# Nanobody mutations at the interface with a DUF4296 protein

The target was a DUF4296 domain-containing protein from Cytophagales.

Target sequence: MRTIKWAVMLIFLSCNENSKPPKDILGREKMAEILADIHMAESRVSKMNLRSMDSSVVVFSKLQQDIWAKYEVDSSLYNKSYSYYASNPEAMNSLYEIVTQKLEKTDTTSVKQ

Starting nanobody, numbered sequentially rather than by an antibody scheme: QVQLVESGGGLVQAGGSLRLSCAASESLSSGTIMGWFRQAPGPEREFVATIRVVLGITYYRNSVKGRFTISRDNAKNTVYLQMNNMKPEDTAVYYCAATDSSFLFPLDSFDYWGQGTQVTVSS

All structures and outcomes below were computed, and none was confirmed by experiment.

## CDR2 and the flanking loops

In trial 1, R52K/Y59F made predicted binding much weaker than that of the starting design, the first baseline. In CDR2, R52 had formed a salt bridge with target E42 while hydrogen bonding to and packing against target H39; lysine kept only the salt bridge. Lacking the tyrosine hydroxyl, F59 lost a hydrogen bond to target S56, and it also left target M53. Either change could have been responsible.

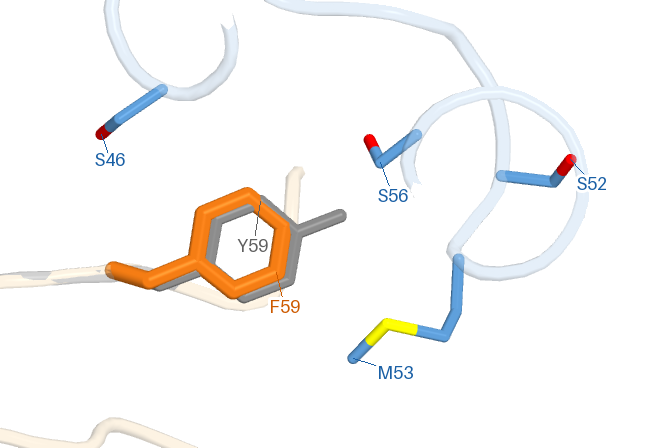
Y59F near target S46, S52, M53 and S56, with the old side chain gray, the new one orange and target residues blue. These views use one predicted model apiece and draw its polar contacts as dashes; the text goes by what most predictions agree on, which may be fewer bonds.

Trial 2, S30V/T58S/S102L/F105L, was predicted to be severely damaging. No reliable pose emerged, so only the original contacts could be assessed. Valine could not reproduce a side-chain hydrogen bond from CDR1 residue S30 to target N93. In CDR3, leucine offered less surface than F105, which had lain against target V45, S56, V57 and F60.

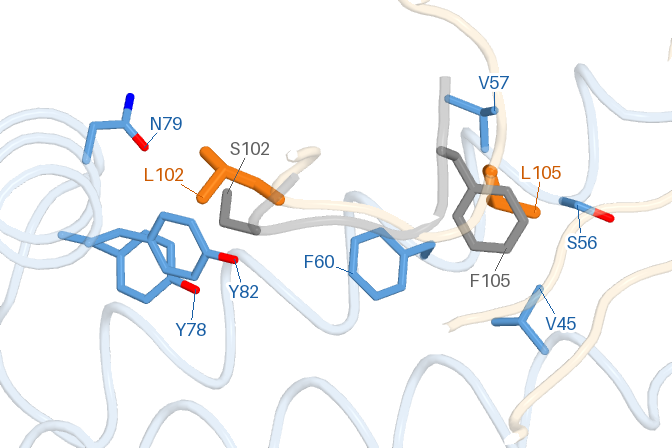
F105L and S102L with target V45, S56, V57, F60, Y78, N79 and Y82.

R52K/T58N, in trial 3, was predicted to be very harmful. Here K52 retained the contacts with target H39 and E42, and N58 kept the backbone hydrogen bond to target S46. The losses lay elsewhere: hydrogen bonds from binder K65 to target S46, and from binder D100 and S101 to target Y82. Contacts at the mutated positions did not explain the result.

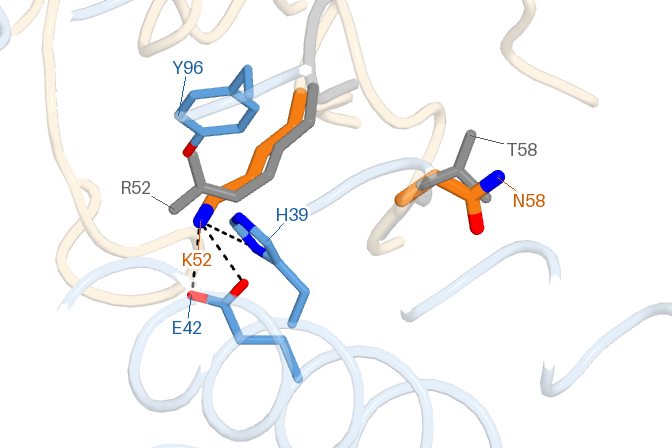
R52K and T58N with target H39, E42 and Y96.

## CDR1 and CDR3

Trial 4 introduced S30K/S101G/L104M/P106G, which was predicted to be advantageous and became the baseline. The longer K30 traded a hydrogen bond to target N93 for packing against target M92, N93 and Y96. M104 preserved the contacts with target E42, while G101 lost its backbone hydrogen bond to target Y82 and G106 only grazed target V57. Broader CDR1 packing or a more flexible CDR3 may have helped, but neither was isolated.

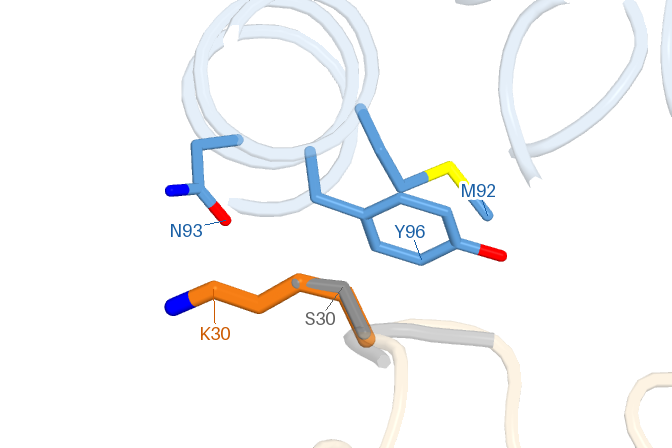
S30K with target M92, N93 and Y96.

Predicted binding became much weaker with K30L/R52K in trial 5, and the complex could not be modelled with confidence. Leucine removed the charge and some of the reach of the lysine lying along target M92, N93 and Y96. Since R52K had already appeared in two large losses, the decline could not be assigned to position 30.

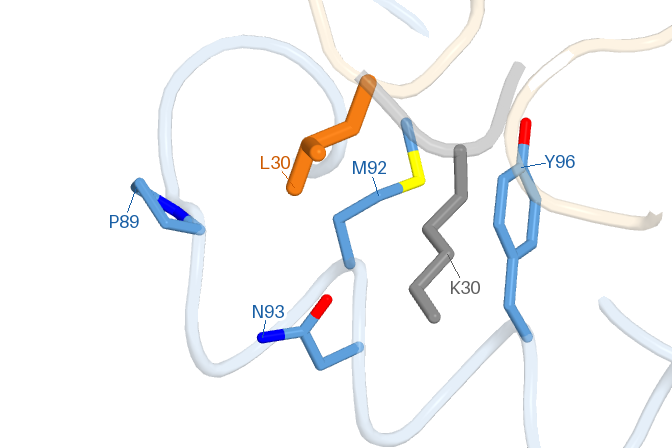
K30L with target P89, M92, N93 and Y96.

In trial 6, F103H/F105L was predicted to be harmful. In the baseline, binder F103 packed against target I38, F60, Q64, W68 and Y78, of which the more polar histidine retained only F60. L105 kept target S56 and F60 and gained M53, but lost E42, V45 and V57. Binder Y59 also exchanged its hydrogen bond to target S56 for one to the target E42 backbone. Reduced hydrophobic coverage was a plausible cause.

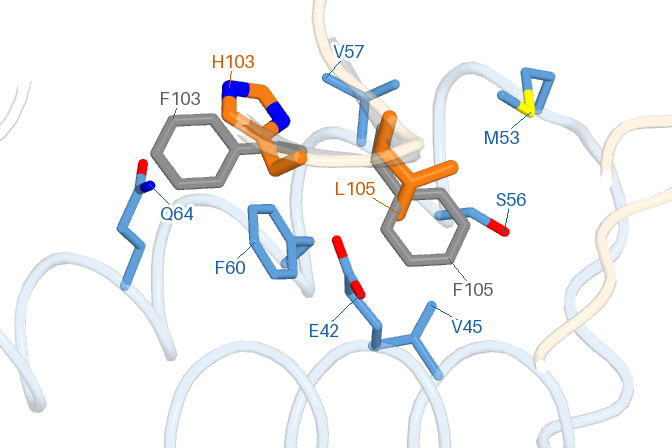
F105L and F103H with target E42, V45, M53, S56, V57, F60 and Q64.

## The CDR2 tip

Trial 7, L55Y/I57K, was predicted to be highly damaging. Binder L55 had packed against target H39 and L103, and binder I57 against target H39 and S43. The bulkier Y55 touched target Y96 instead, and the charged K57 found no stable partner. The nanobody shifted, bringing framework residues F37 and R45 to target M53 and pulling K30 from its contacts. Aliphatic side chains appeared to suit the surface around target H39 better.

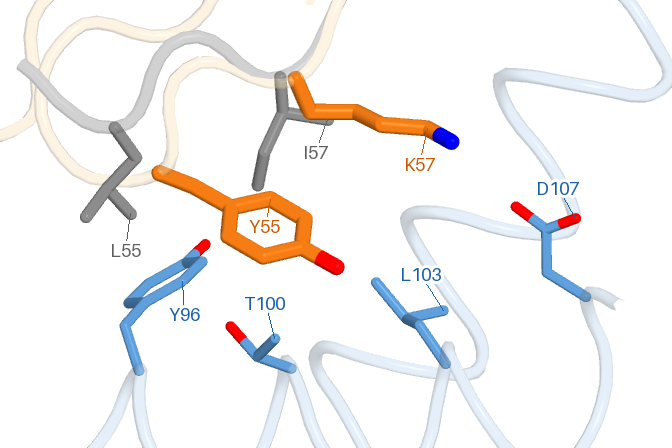
L55Y and I57K with target Y96, T100, L103 and D107, the old binder superimposed on the new pose.

With R52K/G56R in trial 8, predicted binding was far weaker. K52 kept its hydrogen bond to target H39 and salt bridge with target E42, and binder position 56 made no lasting contact as either glycine or arginine. The contacts therefore did not account for the loss. Arginine's broad guanidinium group may have fitted position 52 better, or the loop may have needed glycine's backbone freedom.

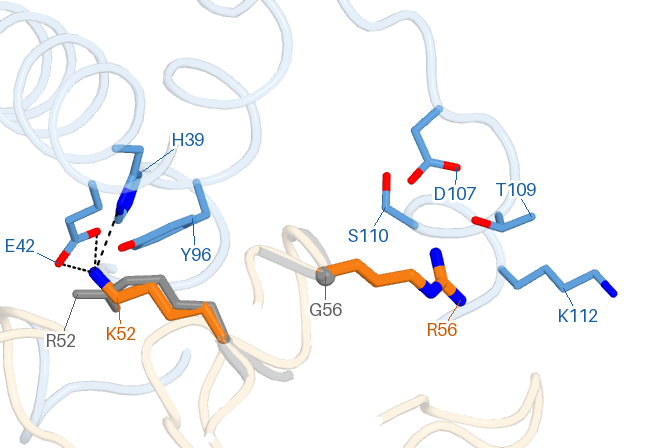
R52K and G56R with target H39, E42, Y96, D107, T109, S110 and K112.

## CDR3 and the surface from target F60 to E97

K30I/F103W was predicted to be very harmful in trial 9, leaving no dependable pose. The branched isoleucine may have been unable to follow lysine along target M92, N93 and Y96. Tryptophan may also have been too large for the site that binder F103 occupied among target I38, F60, W68 and Y78.

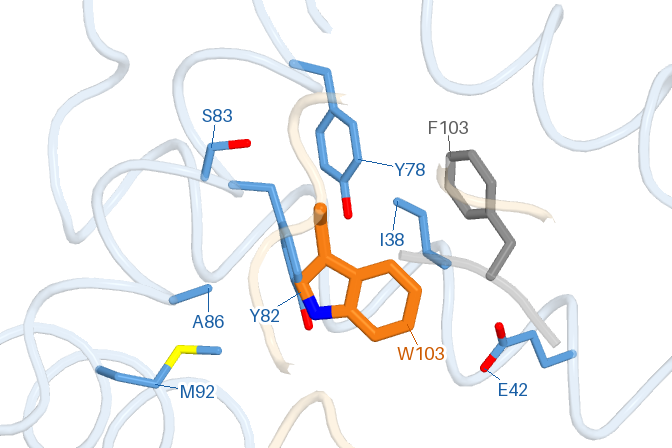
F103W with target I38, E42, Y78, Y82, S83, A86 and M92, the variant superimposed on the earlier pose.

In trial 10, D100V/S102Q/F103R gave stronger predicted binding and was carried forward as the baseline. V100 replaced a hydrogen bond to target Y82 with nonpolar packing on Y82 and A86. The longer Q102 reached target N79 with a hydrogen bond and packed on Y82. In CDR1, S29 met target P89, and K30 left target M92 but gained a backbone hydrogen bond to N93 and a salt bridge with E97. R103 retained only target F60, so extensive aromatic packing at that position was dispensable in this combination.

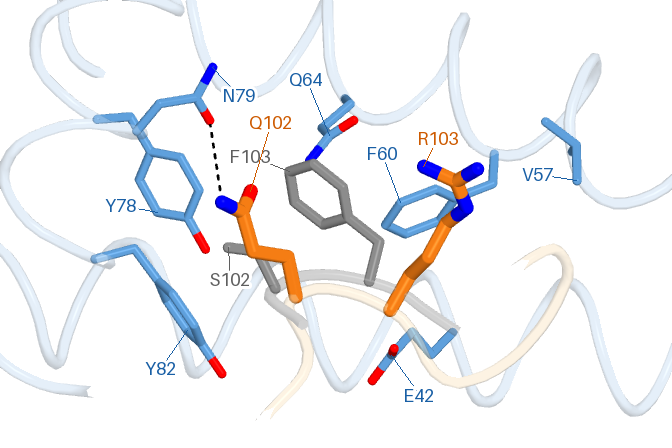
F103R and S102Q with target E42, V57, F60, Q64, Y78, N79 and Y82.

## The patch around target M53 and V57

Trial 11, G31A/F105L/G106M, was predicted to be severely damaging. A31 added packing on target M92 and Y96, but L105 lost target S56 and V57, and M106 only brushed the surface. The pose moved, breaking hydrogen bonds from binder N62 to target L50 and from binder M104 to target E42. As in trial 6, leucine covered less of this patch than phenylalanine, although replacing two glycines may also have strained the loops.

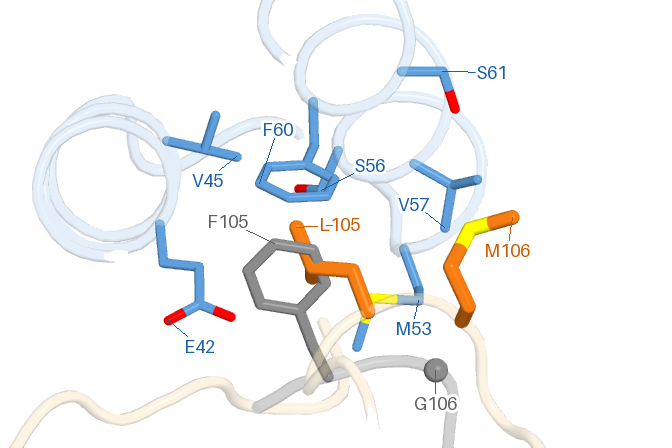
F105L and G106M with target E42, V45, M53, S56, V57, F60 and S61.

S29G/Y59I/R103K/F105Y weakened predicted binding in trial 12. All four positions lost contacts. G29 left target P89 and M92, I59 gave up the hydrogen bond to target S56 and most of tyrosine's packing, and K103 left target F60. Y105 touched only target M53 and V57, suggesting that a hydroxyl was poorly accommodated in the largely nonpolar site.

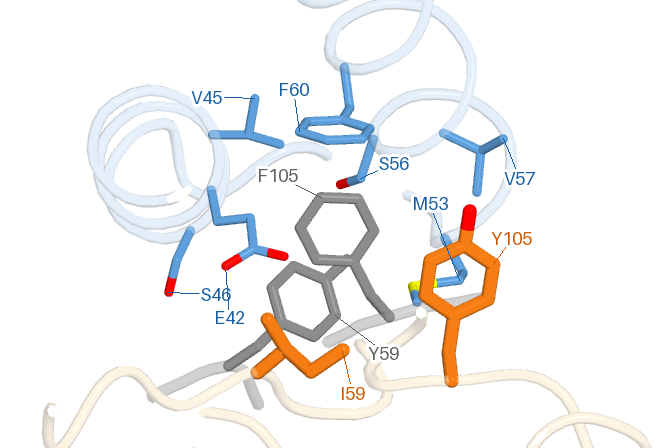
F105Y and Y59I with target E42, V45, S46, M53, S56, V57 and F60.

In trial 13, K30R/Y59W was predicted to be harmful. R30 reproduced lysine's contacts, including the salt bridge with target E97. W59 still packed on target M53 and S56, but lost target S46 and the hydrogen bond to S56, while binder K65 lost its hydrogen bond to target N49. These changes pointed tentatively to position 59, where tyrosine supplied both a ring and a well-placed hydroxyl.

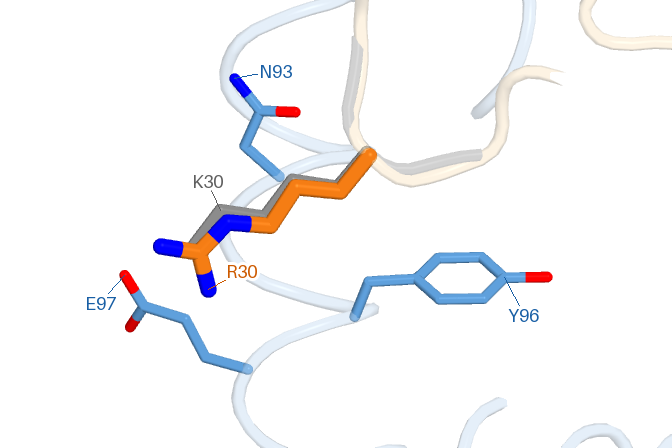
K30R with target N93, Y96 and E97.

## The acidic residues E42 and D54 of the target

Trial 14, M104L/L107R, was predicted to be helpful, and it replaced the baseline. L104 restored the starting residue and still packed on target E42, although without the backbone hydrogen bond. Binder L107 had made no persistent contact in the baseline, whereas the long, positive R107 formed a salt bridge with target D54. That pairing probably contributed, as may a new backbone hydrogen bond from binder V100 to target Y82.

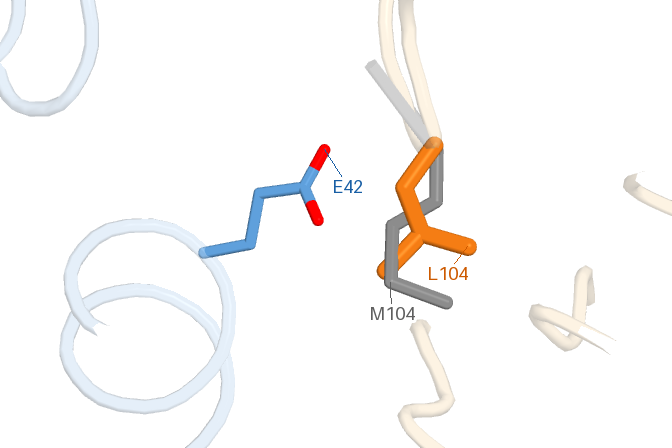
M104L with target E42.

Predicted binding was far weaker for K30P/G101D/R103E/L104I in trial 15, and the pose was uncertain. Proline removed the charge that had paired with target E97 and restricted a backbone that had hydrogen bonded to target N93. Two new acidic side chains in CDR3 may also have been unfavorable near target E42.

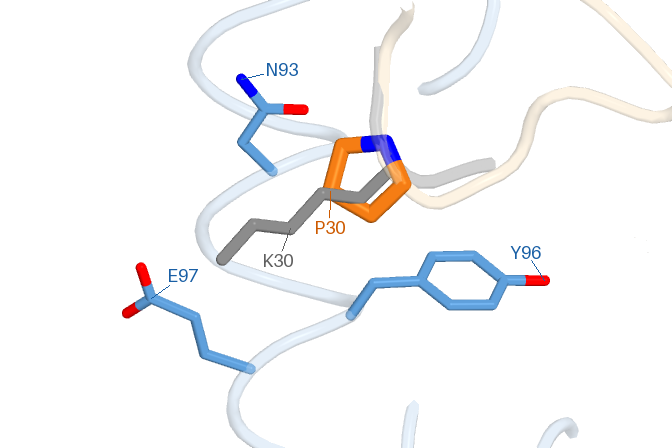
K30P with target N93, Y96 and E97, the variant superimposed on the earlier pose.

R103E/R107L was predicted to be damaging in trial 16. Binder R103 had only skimmed target V57 and Q64, and E103 made no stable contact. Returning position 107 to leucine removed the salt bridge with target D54, and packing was lost between binder F47 and target M53 and between binder F105 and target V57. This supported a role for R107, although the charge reversal at position 103 could also have mattered.

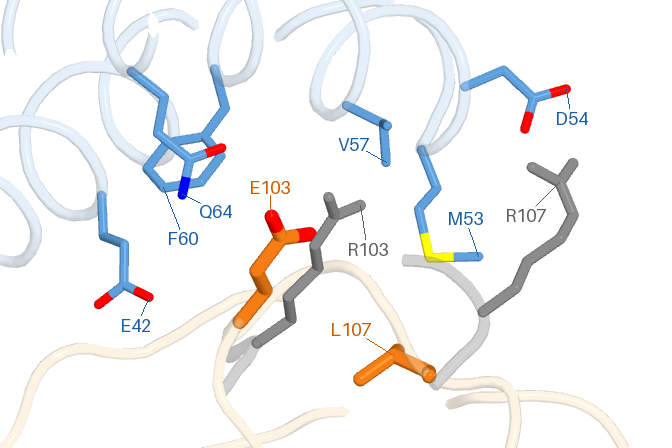
R103E and R107L with target E42, M53, D54, V57, F60 and Q64.

## The loops facing target Y82, M92 and Y96

In trial 17, G31N/G101R gave weaker predicted binding. N31 gained a hydrogen bond to target Y82 and packing on M92 and Y96, but binder S29 lost its packing and K30 its backbone hydrogen bond to target N93. R101 lost glycine's backbone hydrogen bond to target Y82. The added side chains seemed to displace existing contacts.

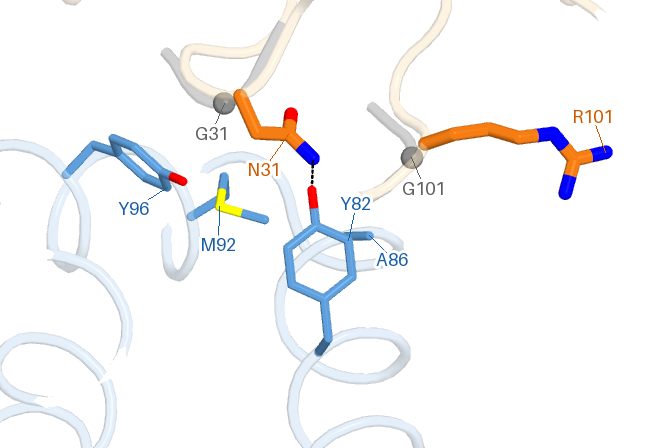
G31N and G101R with target Y82, A86, M92 and Y96.

Trial 18, G31Y/R107N, was predicted to be highly damaging and yielded no trustworthy pose. Binder G31 had sat close to target Y82, M92 and Y96, where a tyrosine ring may have lacked room. The shorter, neutral N107 could not form a salt bridge with target D54.

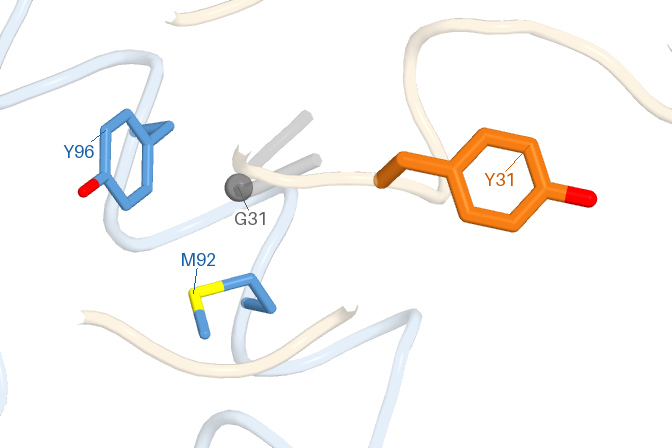
G31Y with target M92 and Y96, the variant superimposed on the earlier pose.

In trial 19, S29Y/G31K/I57Y/Y59R made predicted binding much weaker. The complex was not reliably placed, and the causes could not be separated. Larger residues may have crowded CDR1 near target P89 and M92, and position 57 near target H39, E42 and S43. R59 also removed the ring that had packed on target S46, M53 and S56.

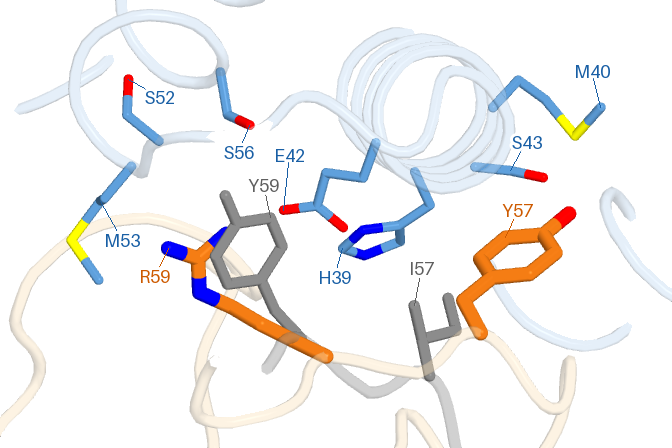
I57Y and Y59R with target H39, M40, E42, S43, S52, M53 and S56.

## The interface as a whole

The best design was that of trial 14, which differed from the start by S30K/D100V/S101G/S102Q/F103R/P106G/L107R. Its interface was modelled with confidence, and its predicted binding was much stronger than that of the starting nanobody.

Final sequence: QVQLVESGGGLVQAGGSLRLSCAASESLSKGTIMGWFRQAPGPEREFVATIRVVLGITYYRNSVKGRFTISRDNAKNTVYLQMNNMKPEDTAVYYCAATVGQRLFGRDSFDYWGQGTQVTVSS

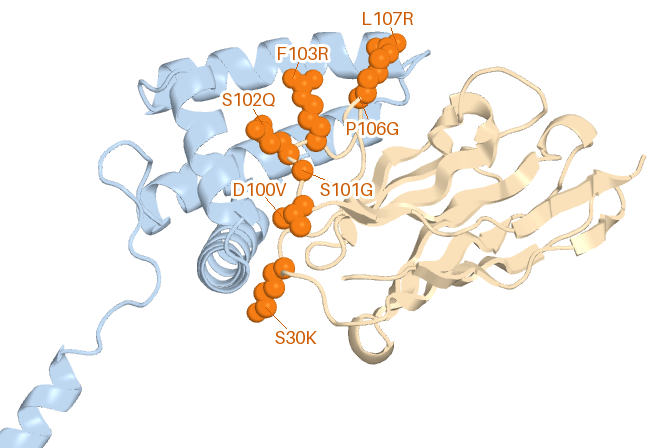
The final complex, with the target pale blue, the binder pale orange and side chains that differ from the start as orange spheres.

Because mutations were always combined, the preferences at individual positions remained inferences. The predictions favored an unchanged CDR2: R52 against target H39 and E42, aliphatic L55 and I57 around target H39, and Y59 packing on target S46 and M53 while hydrogen bonding to target S56. The binder's T58 backbone and framework residues F47, N62 and K65 completed this side of the interface. In CDR3, they favored phenylalanine at position 105 against target V45, V57 and F60, and leucine or methionine at position 104 beside target E42.

The gains came with long, positive side chains at binder positions 30 and 107, facing target E97 and D54. They also came with a small nonpolar V100 by target Y82 and A86, and an amide at position 102 able to reach target N79. The predictions favored glycine at binder positions 31, 101 and 106 and a small residue at 29. They disfavored designs carrying lysine at position 52, replacements for Y59 or F105, added bulk at the CDR2 tip or position 31, uncharged substitutes for K30 or R107, or acidic residues at positions 101 and 103.